User: Which surface of the target does this nanobody cover? The target is S-adenosylmethionine decarboxylase proenzyme from Candidatus Hadarchaeia.

Target sequence: MFVMGIHVIAEFFGVEAGRISRVDTVQEILERVVLESGLHPVDSAFHQFEPHGVSGFFLLRESHLSVHTWPEHRYVALDIFSCGSEEPAFKALDLLIKGLQPKSVKKHVIWRGPLEKD

Starting nanobody: QVQLQESGGGLVQPGGSLRLSCAASGSSSSPVLMGWYRQPPGKQREWVATINVDGDPGYADSVKGRFAISRDNAKNTVYLQMNDLKPEDTAVYYCNAYYRGEESWGQGTQVTVSS

This is the structural model for those sequences.
Amino acid sequence: MFVMGIHVIAEFFGVEAGRISRVDTVQEILERVVLESGLHPVDSAFHQFEPHGVSGFFLLRESHLSVHTWPEHRYVALDIFSCGSEEPAFKALDLLIKGLQPKSVKKHVIWRGPLEKD
Amino acid sequence: QVQLQESGGGLVQPGGSLRLSCAASGSSSSPVLMGWYRQPPGKQREWVATINVDGDPGYADSVKGRFAISRDNAKNTVYLQMNDLKPEDTAVYYCNAYYRGEESWGQGTQVTVSS
Repeated sequence: MFVMGIHVIAEFFGVEAGRISRVDTVQEILERVVLESGLHPVDSAFHQFEPHGVSGFFLLRESHLSVHTWPEHRYVALDIFSCGSEEPAFKALDLLIKGLQPKSVKKHVIWRGPLEKD
Repeated sequence: QVQLQESGGGLVQPGGSLRLSCAASGSSSSPVLMGWYRQPPGKQREWVATINVDGDPGYADSVKGRFAISRDNAKNTVYLQMNDLKPEDTAVYYCNAYYRGEESWGQGTQVTVSS
């Protein structure tokens, strides 16, 4: 099977608003996630919405990690695209769950690459 | 797939205490988040408390100061110490865990607080 990457798309529900309202807090969590998951950051960008909410993005050697937060809905939309092995993407997802402590998670996994039928 | 087994439920008088336990099996490492949810009679399941693998807890407002969550990562077990129990705490209590992005639930244990 010719798989070039894995794309993990997740919905986090019931996240405490204080964890996801401000760039400083979200950025600290995501920086730890990237570091501890073994992903390699190239660049990042974060945008603060008013009165609250964050969009954040890491460009990685392995592709990317992004989050968008809605504190008023206690909700985070996120995705992790990792080229190569799947382990760093699932590790990053677990570390996000550890840091954000959602009440529930909805996950979808897409395998990316030039897949051919036999 | 993580399998969860609850224990410790029962009948208790108002003001009493119970300690719930939930053991996780089927994972090679500790689940990153474990917790307790409850379903009161005729109501929807509601969050009670969670604790991540680093020991950082979170509590619903209705149980703060009365309930304490803890975990033993060597045993992959989460505990809920329930003090000063009230009739409104009557519910089926479900254990929950996240491991590799997958959610697992126990079958539940009944807690009844009767006056």

Reply: It covers a target helix bearing Asp94, Ile97 and Lys98, the following loop at Gln101, and a strand bearing Lys103, Val105 and Lys107. All three CDRs take part, along with the binder's framework residues Tyr37 and Trp47. Numbering runs sequentially along each chain, without an antibody scheme. Nothing here is measured: structures and outcomes alike are computed predictions.

User: What do D56E and G101A do in the first round?

Reply: Together they are expected to enhance affinity, and both enter the parent sequence, the best design so far. Binder Glu56 keeps the backbone hydrogen bond to target Gln101. In CDR3, Ala101 retains glycine's backbone bond to target Asp94, adds one to Lys107, and nestles against Phe90, Leu93 and Lys107. The added methyl plausibly fills a gap, though neither mutation is tested alone.

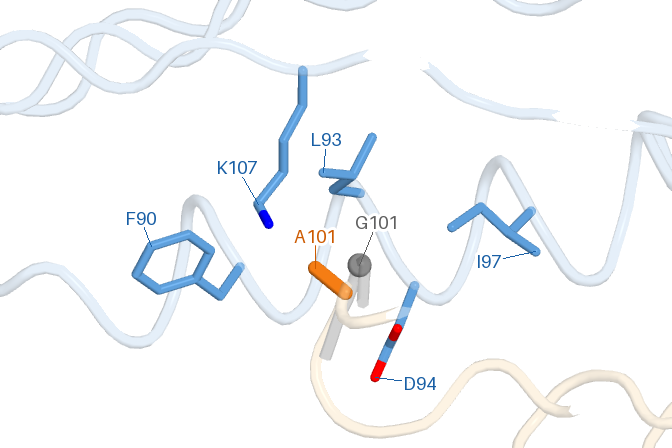
G101A, with the old residue gray and the new orange, beside target Phe90, Leu93, Asp94 and Lys107 in blue. Each close-up shows one of several predicted models, with close polar atoms joined by dashes; some don't hold up in repeat predictions, and the text doesn't count them.

User: What about Y98N?

Reply: The calculation strongly disfavors it. Tyr98 in CDR3 lies against target Ile97 and Val105 and hydrogen bonds to the Val105 backbone. With asparagine, the binder cannot be placed reliably. A small polar amide probably covers those hydrophobic residues poorly.

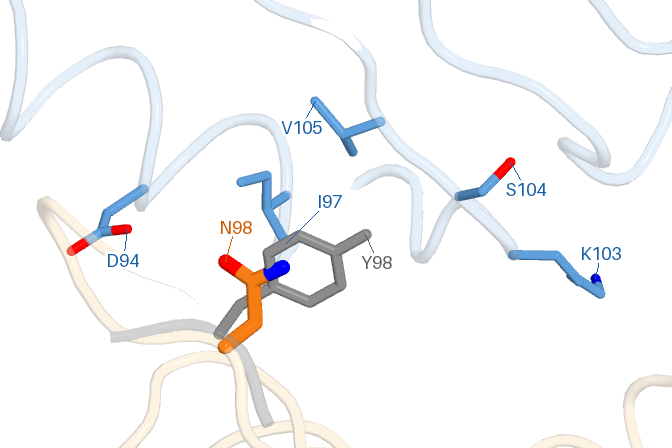
Y98N overlaid on the parent pose, near target Ile97 and Val105.

User: And D54Q with Y98R?

Reply: This pair is predicted to destabilize the complex severely. It replaces both that tyrosine and CDR2's Asp54, which forms a salt bridge with target Lys98, and no dependable pose emerges. Glutamine lacks the negative charge, while arginine brings a positive one to a hydrophobic patch flanked by lysines. Either could hurt.

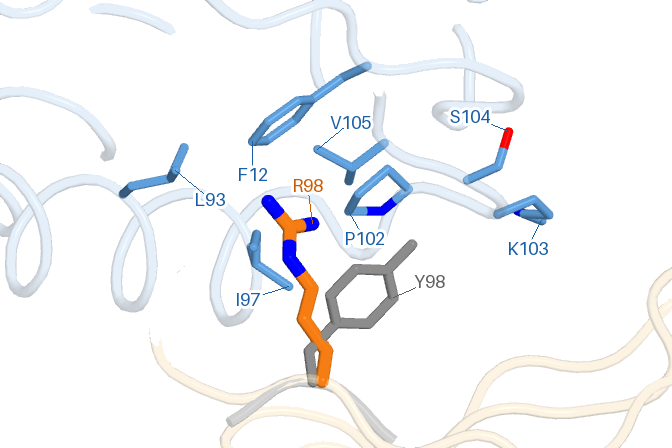
Y98R superimposed on the parent pose, with target Ile97, Lys103 and Val105.

User: How do Y98S and A101L fare?

Reply: They are expected to reduce affinity sharply, and the binder's placement becomes uncertain. Serine gives up the ring that covers target Ile97 and Val105, and leucine may be too large for alanine's place beside target Phe90 and Leu93. Their effects cannot be separated here.

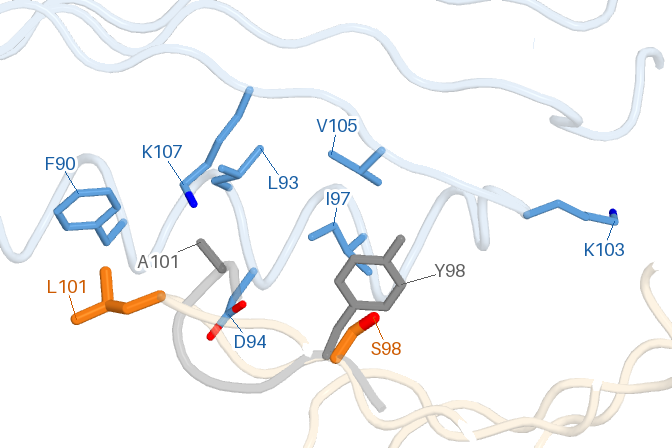
A101L and Y98S laid onto the parent pose, near target Phe90, Leu93, Ile97 and Val105.

User: What happens with G58D?

Reply: It is predicted to stabilize the complex and joins the parent sequence. Gly58 in CDR2 only grazes target Gln101, whereas aspartate forms salt bridges with target Arg19 and Lys103. The likely benefit is a carboxylate within reach of two positive charges, at a position that previously has no side chain.

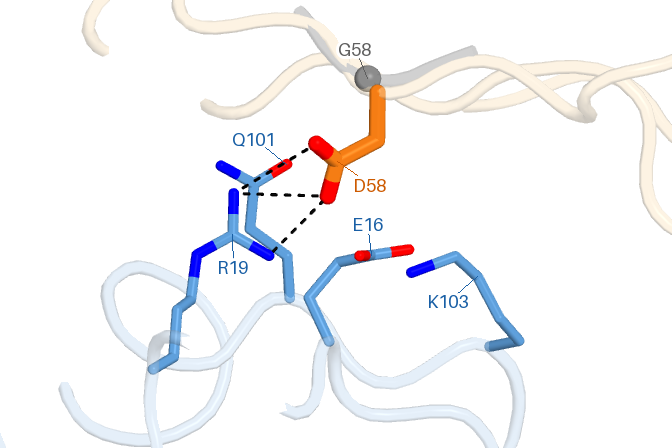
G58D with target Glu16, Arg19, Gln101 and Lys103.

User: What do D54I and E56R give?

Reply: A design strongly disfavored by the calculation. Binder Ile54 loses the salt bridge to target Lys98 and hardly reaches it. Binder Arg56 keeps the backbone bond to target Gln101 and adds hydrogen bonds to Gln101 and the Gly99 backbone, but sits close to the positive Arg19. Binder Asn52 also gains a bond to target Gln101. Poorer charge matching seems to outweigh the extra hydrogen bonds.

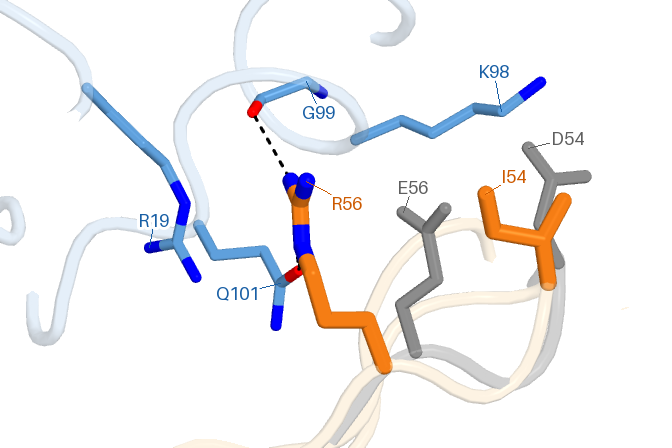
E56R and D54I beside target Arg19, Lys98, Gly99 and Gln101.

User: How about N52Y with Y99N?

Reply: These are expected to reduce affinity greatly, leaving no trustworthy pose. Asn52 in CDR2 fits against target Lys98 and Gln101 and hydrogen bonds to the Lys98 backbone, while Tyr99 in CDR3 merely brushes target Asp94. Crowding by a ring at position 52 is a reasonable suspicion, but the pair does not prove it.

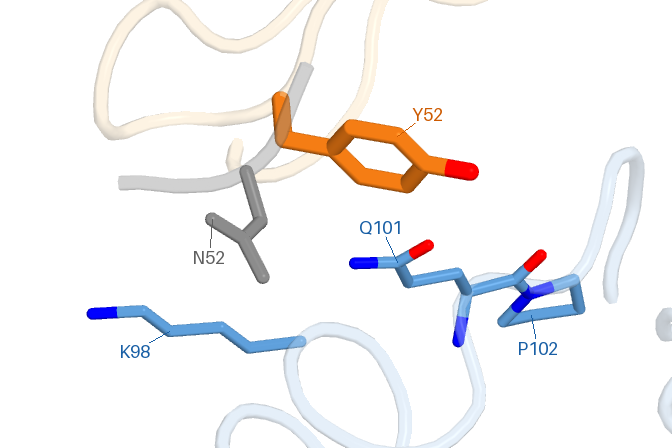
N52Y next to target Lys98, Gln101 and Pro102.

User: And Y98F with Y99R?

Reply: The calculation disfavors them, so the parent sequence stands. Binder Phe98 still covers target Ile97 and Val105 but lacks the hydroxyl for the Val105 backbone bond. Binder Arg99, like tyrosine, scarcely meets target Asp94, and binder Ala101 picks up contact with target Lys107. The cost could come from either mutation. It is smaller than in the rounds that remove the ring at 98, suggesting that aromatic packing matters.

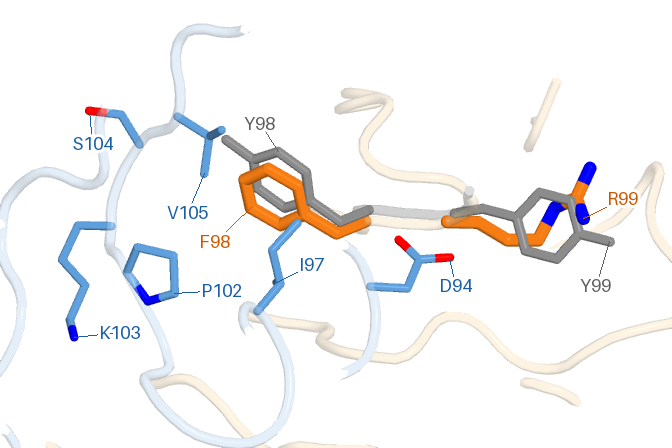
Y98F and Y99R with target Asp94, Ile97 and Val105.

User: What does L33F do?

Reply: It is predicted to destabilize the complex substantially. Leu33 in CDR1 rests on target Ile97 and Gln101, and phenylalanine yields no reliable arrangement. Both side chains are hydrophobic, so the trouble is probably the size and rigidity of the ring.

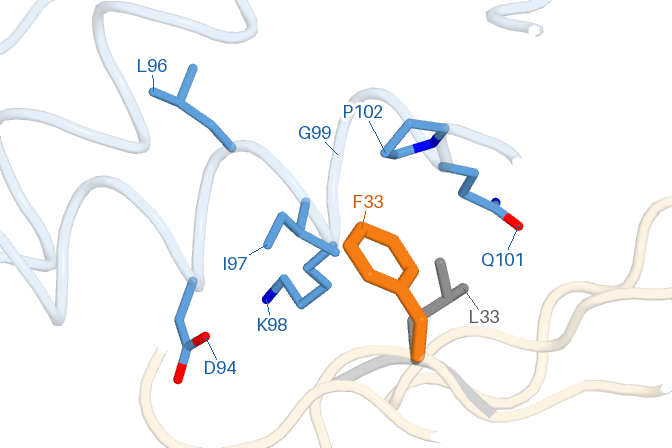
L33F overlaid on the parent pose, near target Ile97 and Gln101.

User: What about T50I?

Reply: This mutation is favored by the calculation and is carried forward. Thr50 in CDR2 makes only glancing contact with target Gln101 and Lys103, while isoleucine settles against both. Binder Asn52 and Asp58 also gain hydrogen bonds to target Gln101. A nonpolar side chain may suit this spot because glutamine and lysine offer hydrocarbon stems beneath their polar tips.

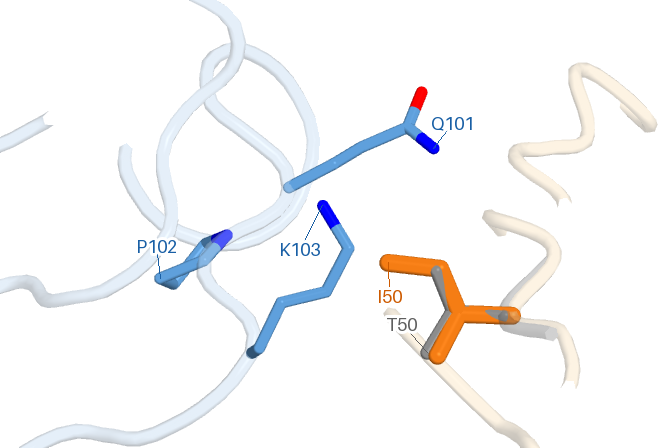
T50I beside target Gln101, Pro102 and Lys103.

User: How does D58I fare?

Reply: It is expected to reduce affinity by a wide margin. Binder Asp58 bridges target Arg19 and Lys103 and hydrogen bonds to Gln101. Isoleucine does none of this, and the binder shifts, leaving it just grazing target Val109. Binder Asn52 also loses its bond to target Gln101. That polar network appears to help orient the nanobody.

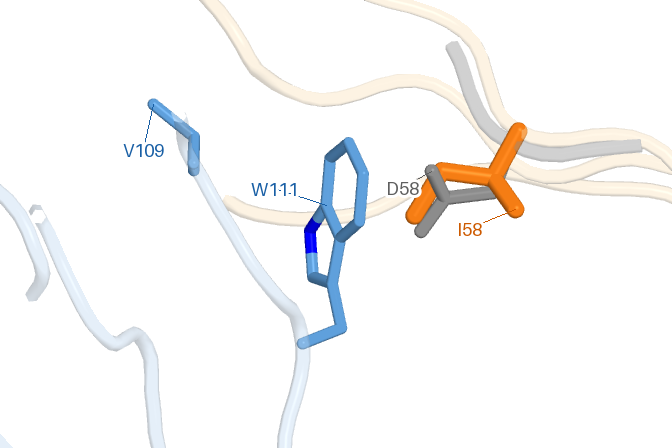
D58I with the parent binder laid onto the new pose, near target Val109 and Trp111.

User: And D58N?

Reply: It is predicted to destabilize the complex, though less than isoleucine. Binder Asp58 lies near the like charge of target Glu16, and asparagine instead touches and hydrogen bonds to that residue. However, both salt bridges disappear, as do the contacts of binder positions 52 and 58 with target Gln101. Since the side chains have similar shapes, the negative charge seems worth the nearby repulsion.

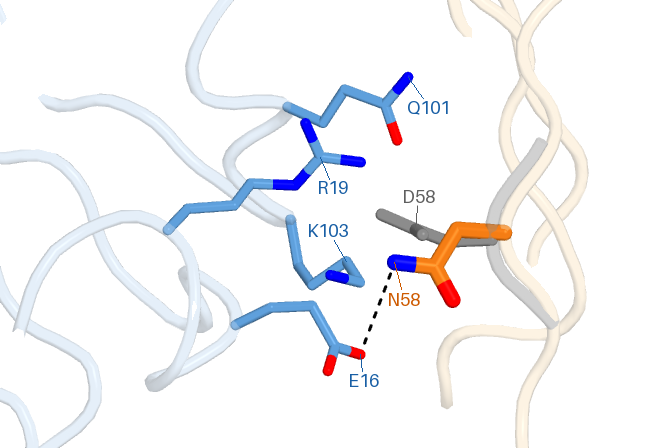
D58N among target Glu16, Arg19, Gln101 and Lys103.

User: What comes of Y98W with A101W?

Reply: The pair is heavily disfavored by the calculation, and no credible pose results. Two bulky indoles replace the tyrosine over target Ile97 and Val105 and the alanine against target Phe90 and Leu93. Crowding is plausible, but this round alone cannot say where.

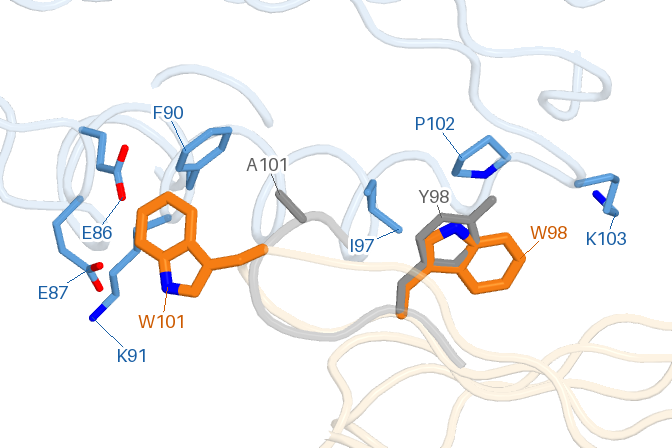
A101W and Y98W superimposed on the parent pose, near target Glu87, Phe90 and Ile97.

User: What comes of I50V with Y98W?

Reply: They are expected to enhance affinity, and both enter the parent sequence. Binder Trp98 covers target Ile97 and Val105 without tyrosine's hydrogen bond, so that bond appears dispensable. Binder Val50 keeps contact with target Lys103 but leaves Gln101. Elsewhere, binder Asp58 gains packing against target Lys103, while binder Asp54 and Ala101 lose theirs against target Lys98 and Leu93, respectively. These contacts do not clearly explain the gain or assign it to one mutation. Because tryptophan is accommodated at 98, A101W becomes the likelier problem in the previous round.

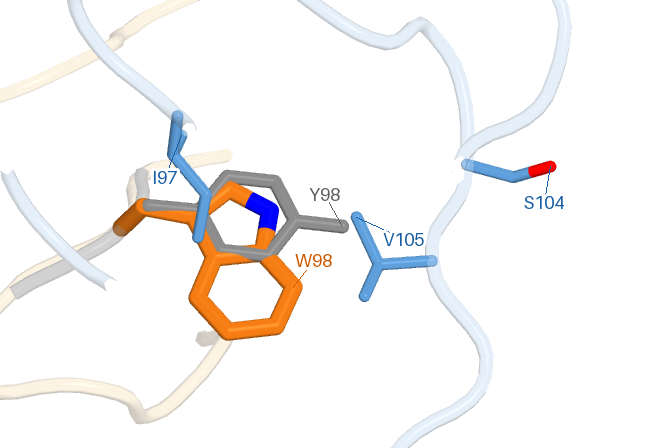
Y98W with target Ile97, Ser104 and Val105.

User: How about V32S and E56N?

Reply: Predicted affinity is essentially unchanged, and the parent sequence stays. In CDR1, Val32's packing against target Asp94 and Ile97 gives way to a serine hydrogen bond with Asp94. Binder Asn56 preserves the backbone bond to target Gln101. Binder Asp58 gains contact with target Glu16, and binder Ala101 with target Leu93 and Asp94. The gains and losses may simply balance.

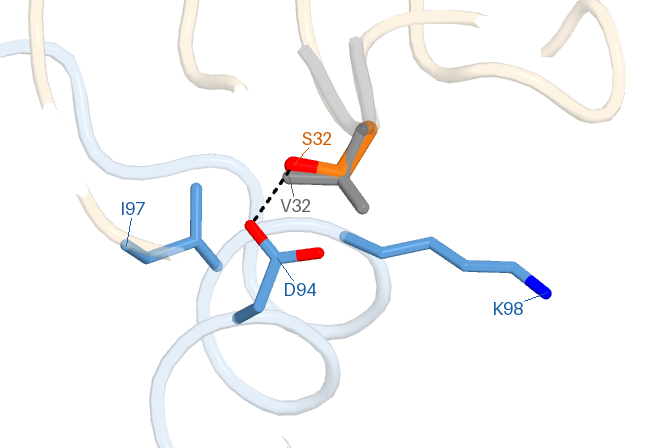
V32S beside target Asp94, Ile97 and Lys98.

User: What does N52I do?

Reply: It is predicted to destabilize the complex markedly. Isoleucine still touches target Gln101 but loses asparagine's packing against Lys98 and its hydrogen bonds to both. Binder Leu33 also parts from target Gln101, and binder Tyr37 from target Lys103. New contacts from binder Val32 to target Lys98 and binder Ala101 to target Leu93 do not compensate. The small amide probably helps seat the surrounding interface.

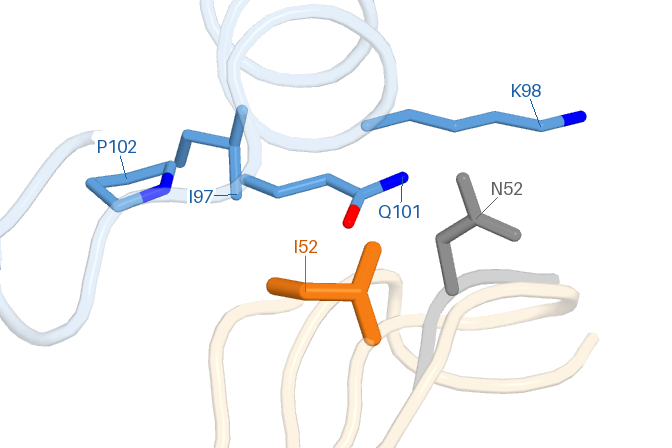
N52I near target Ile97, Lys98, Gln101 and Pro102.

User: And V53G with A101G?

Reply: The calculation disfavors this pair. Val53 in CDR2 leans on target Lys98, whereas glycine makes no lasting contact. Binder Gly101 keeps the backbone bonds to target Asp94 and Lys107 but no longer touches Phe90. Lost packing and greater loop flexibility could contribute at either site.

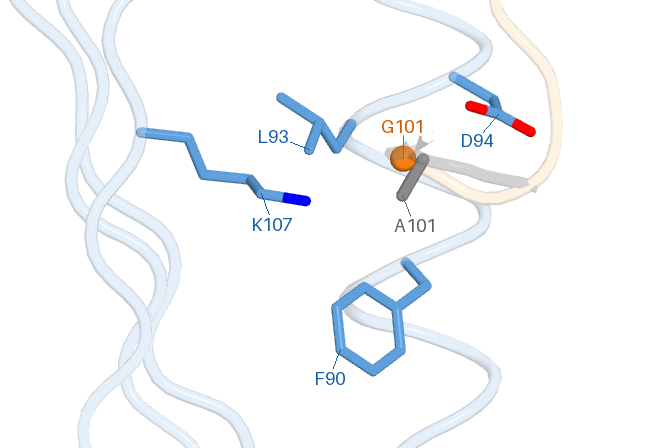
A101G with target Phe90, Leu93, Asp94 and Lys107.

User: Which design is best overall?

Reply: The one carrying T50V, D56E, G58D, Y98W and G101A, which the calculation strongly favors over the start and models with a confident interface.

Its sequence: QVQLQESGGGLVQPGGSLRLSCAASGSSSSPVLMGWYRQPPGKQREWVAVINVDGEPDYADSVKGRFAISRDNAKNTVYLQMNDLKPEDTAVYYCNAWYRAEESWGQGTQVTVSS

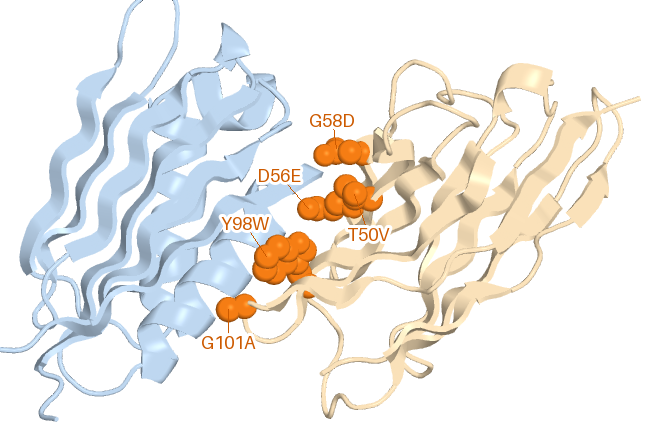
The whole final complex, with the target pale blue, the binder pale orange and side chains that differ from the start as orange spheres.

User: What does this target want from a binder?

Reply: The predictions favor a closely fitted hydrophobic center with acidic residues around it. Target Ile97 and Val105 are best covered by an aromatic at binder position 98, tryptophan in the best design, with binder Leu33 also resting on Ile97. Alanine at binder 101 fits against target Phe90 while its backbone bonds to Asp94 and Lys107. Valine or isoleucine at binder 50 joins framework Tyr37 and Trp47 against target Lys103.

Among polar contacts, the predictions favor binder Asn52 for its hydrogen bonds to target Lys98 and Gln101, and binder Asp58 for its salt bridges to target Arg19 and Lys103. The best design also keeps Val53 and Asp54 at target Lys98, though these are changed only in paired mutations, and the untested Glu102 at target Lys107. Binder positions 32 and 56 tolerate serine and asparagine together.

On the binder, the predictions argue against a nonaromatic residue at 98, phenylalanine at 33, a hydrophobic replacement at 52 and loss of the charge at 58. With less certainty, they also discourage bulk at 101 and making positions 54 and 56 more positive opposite this lysine- and arginine-rich surface.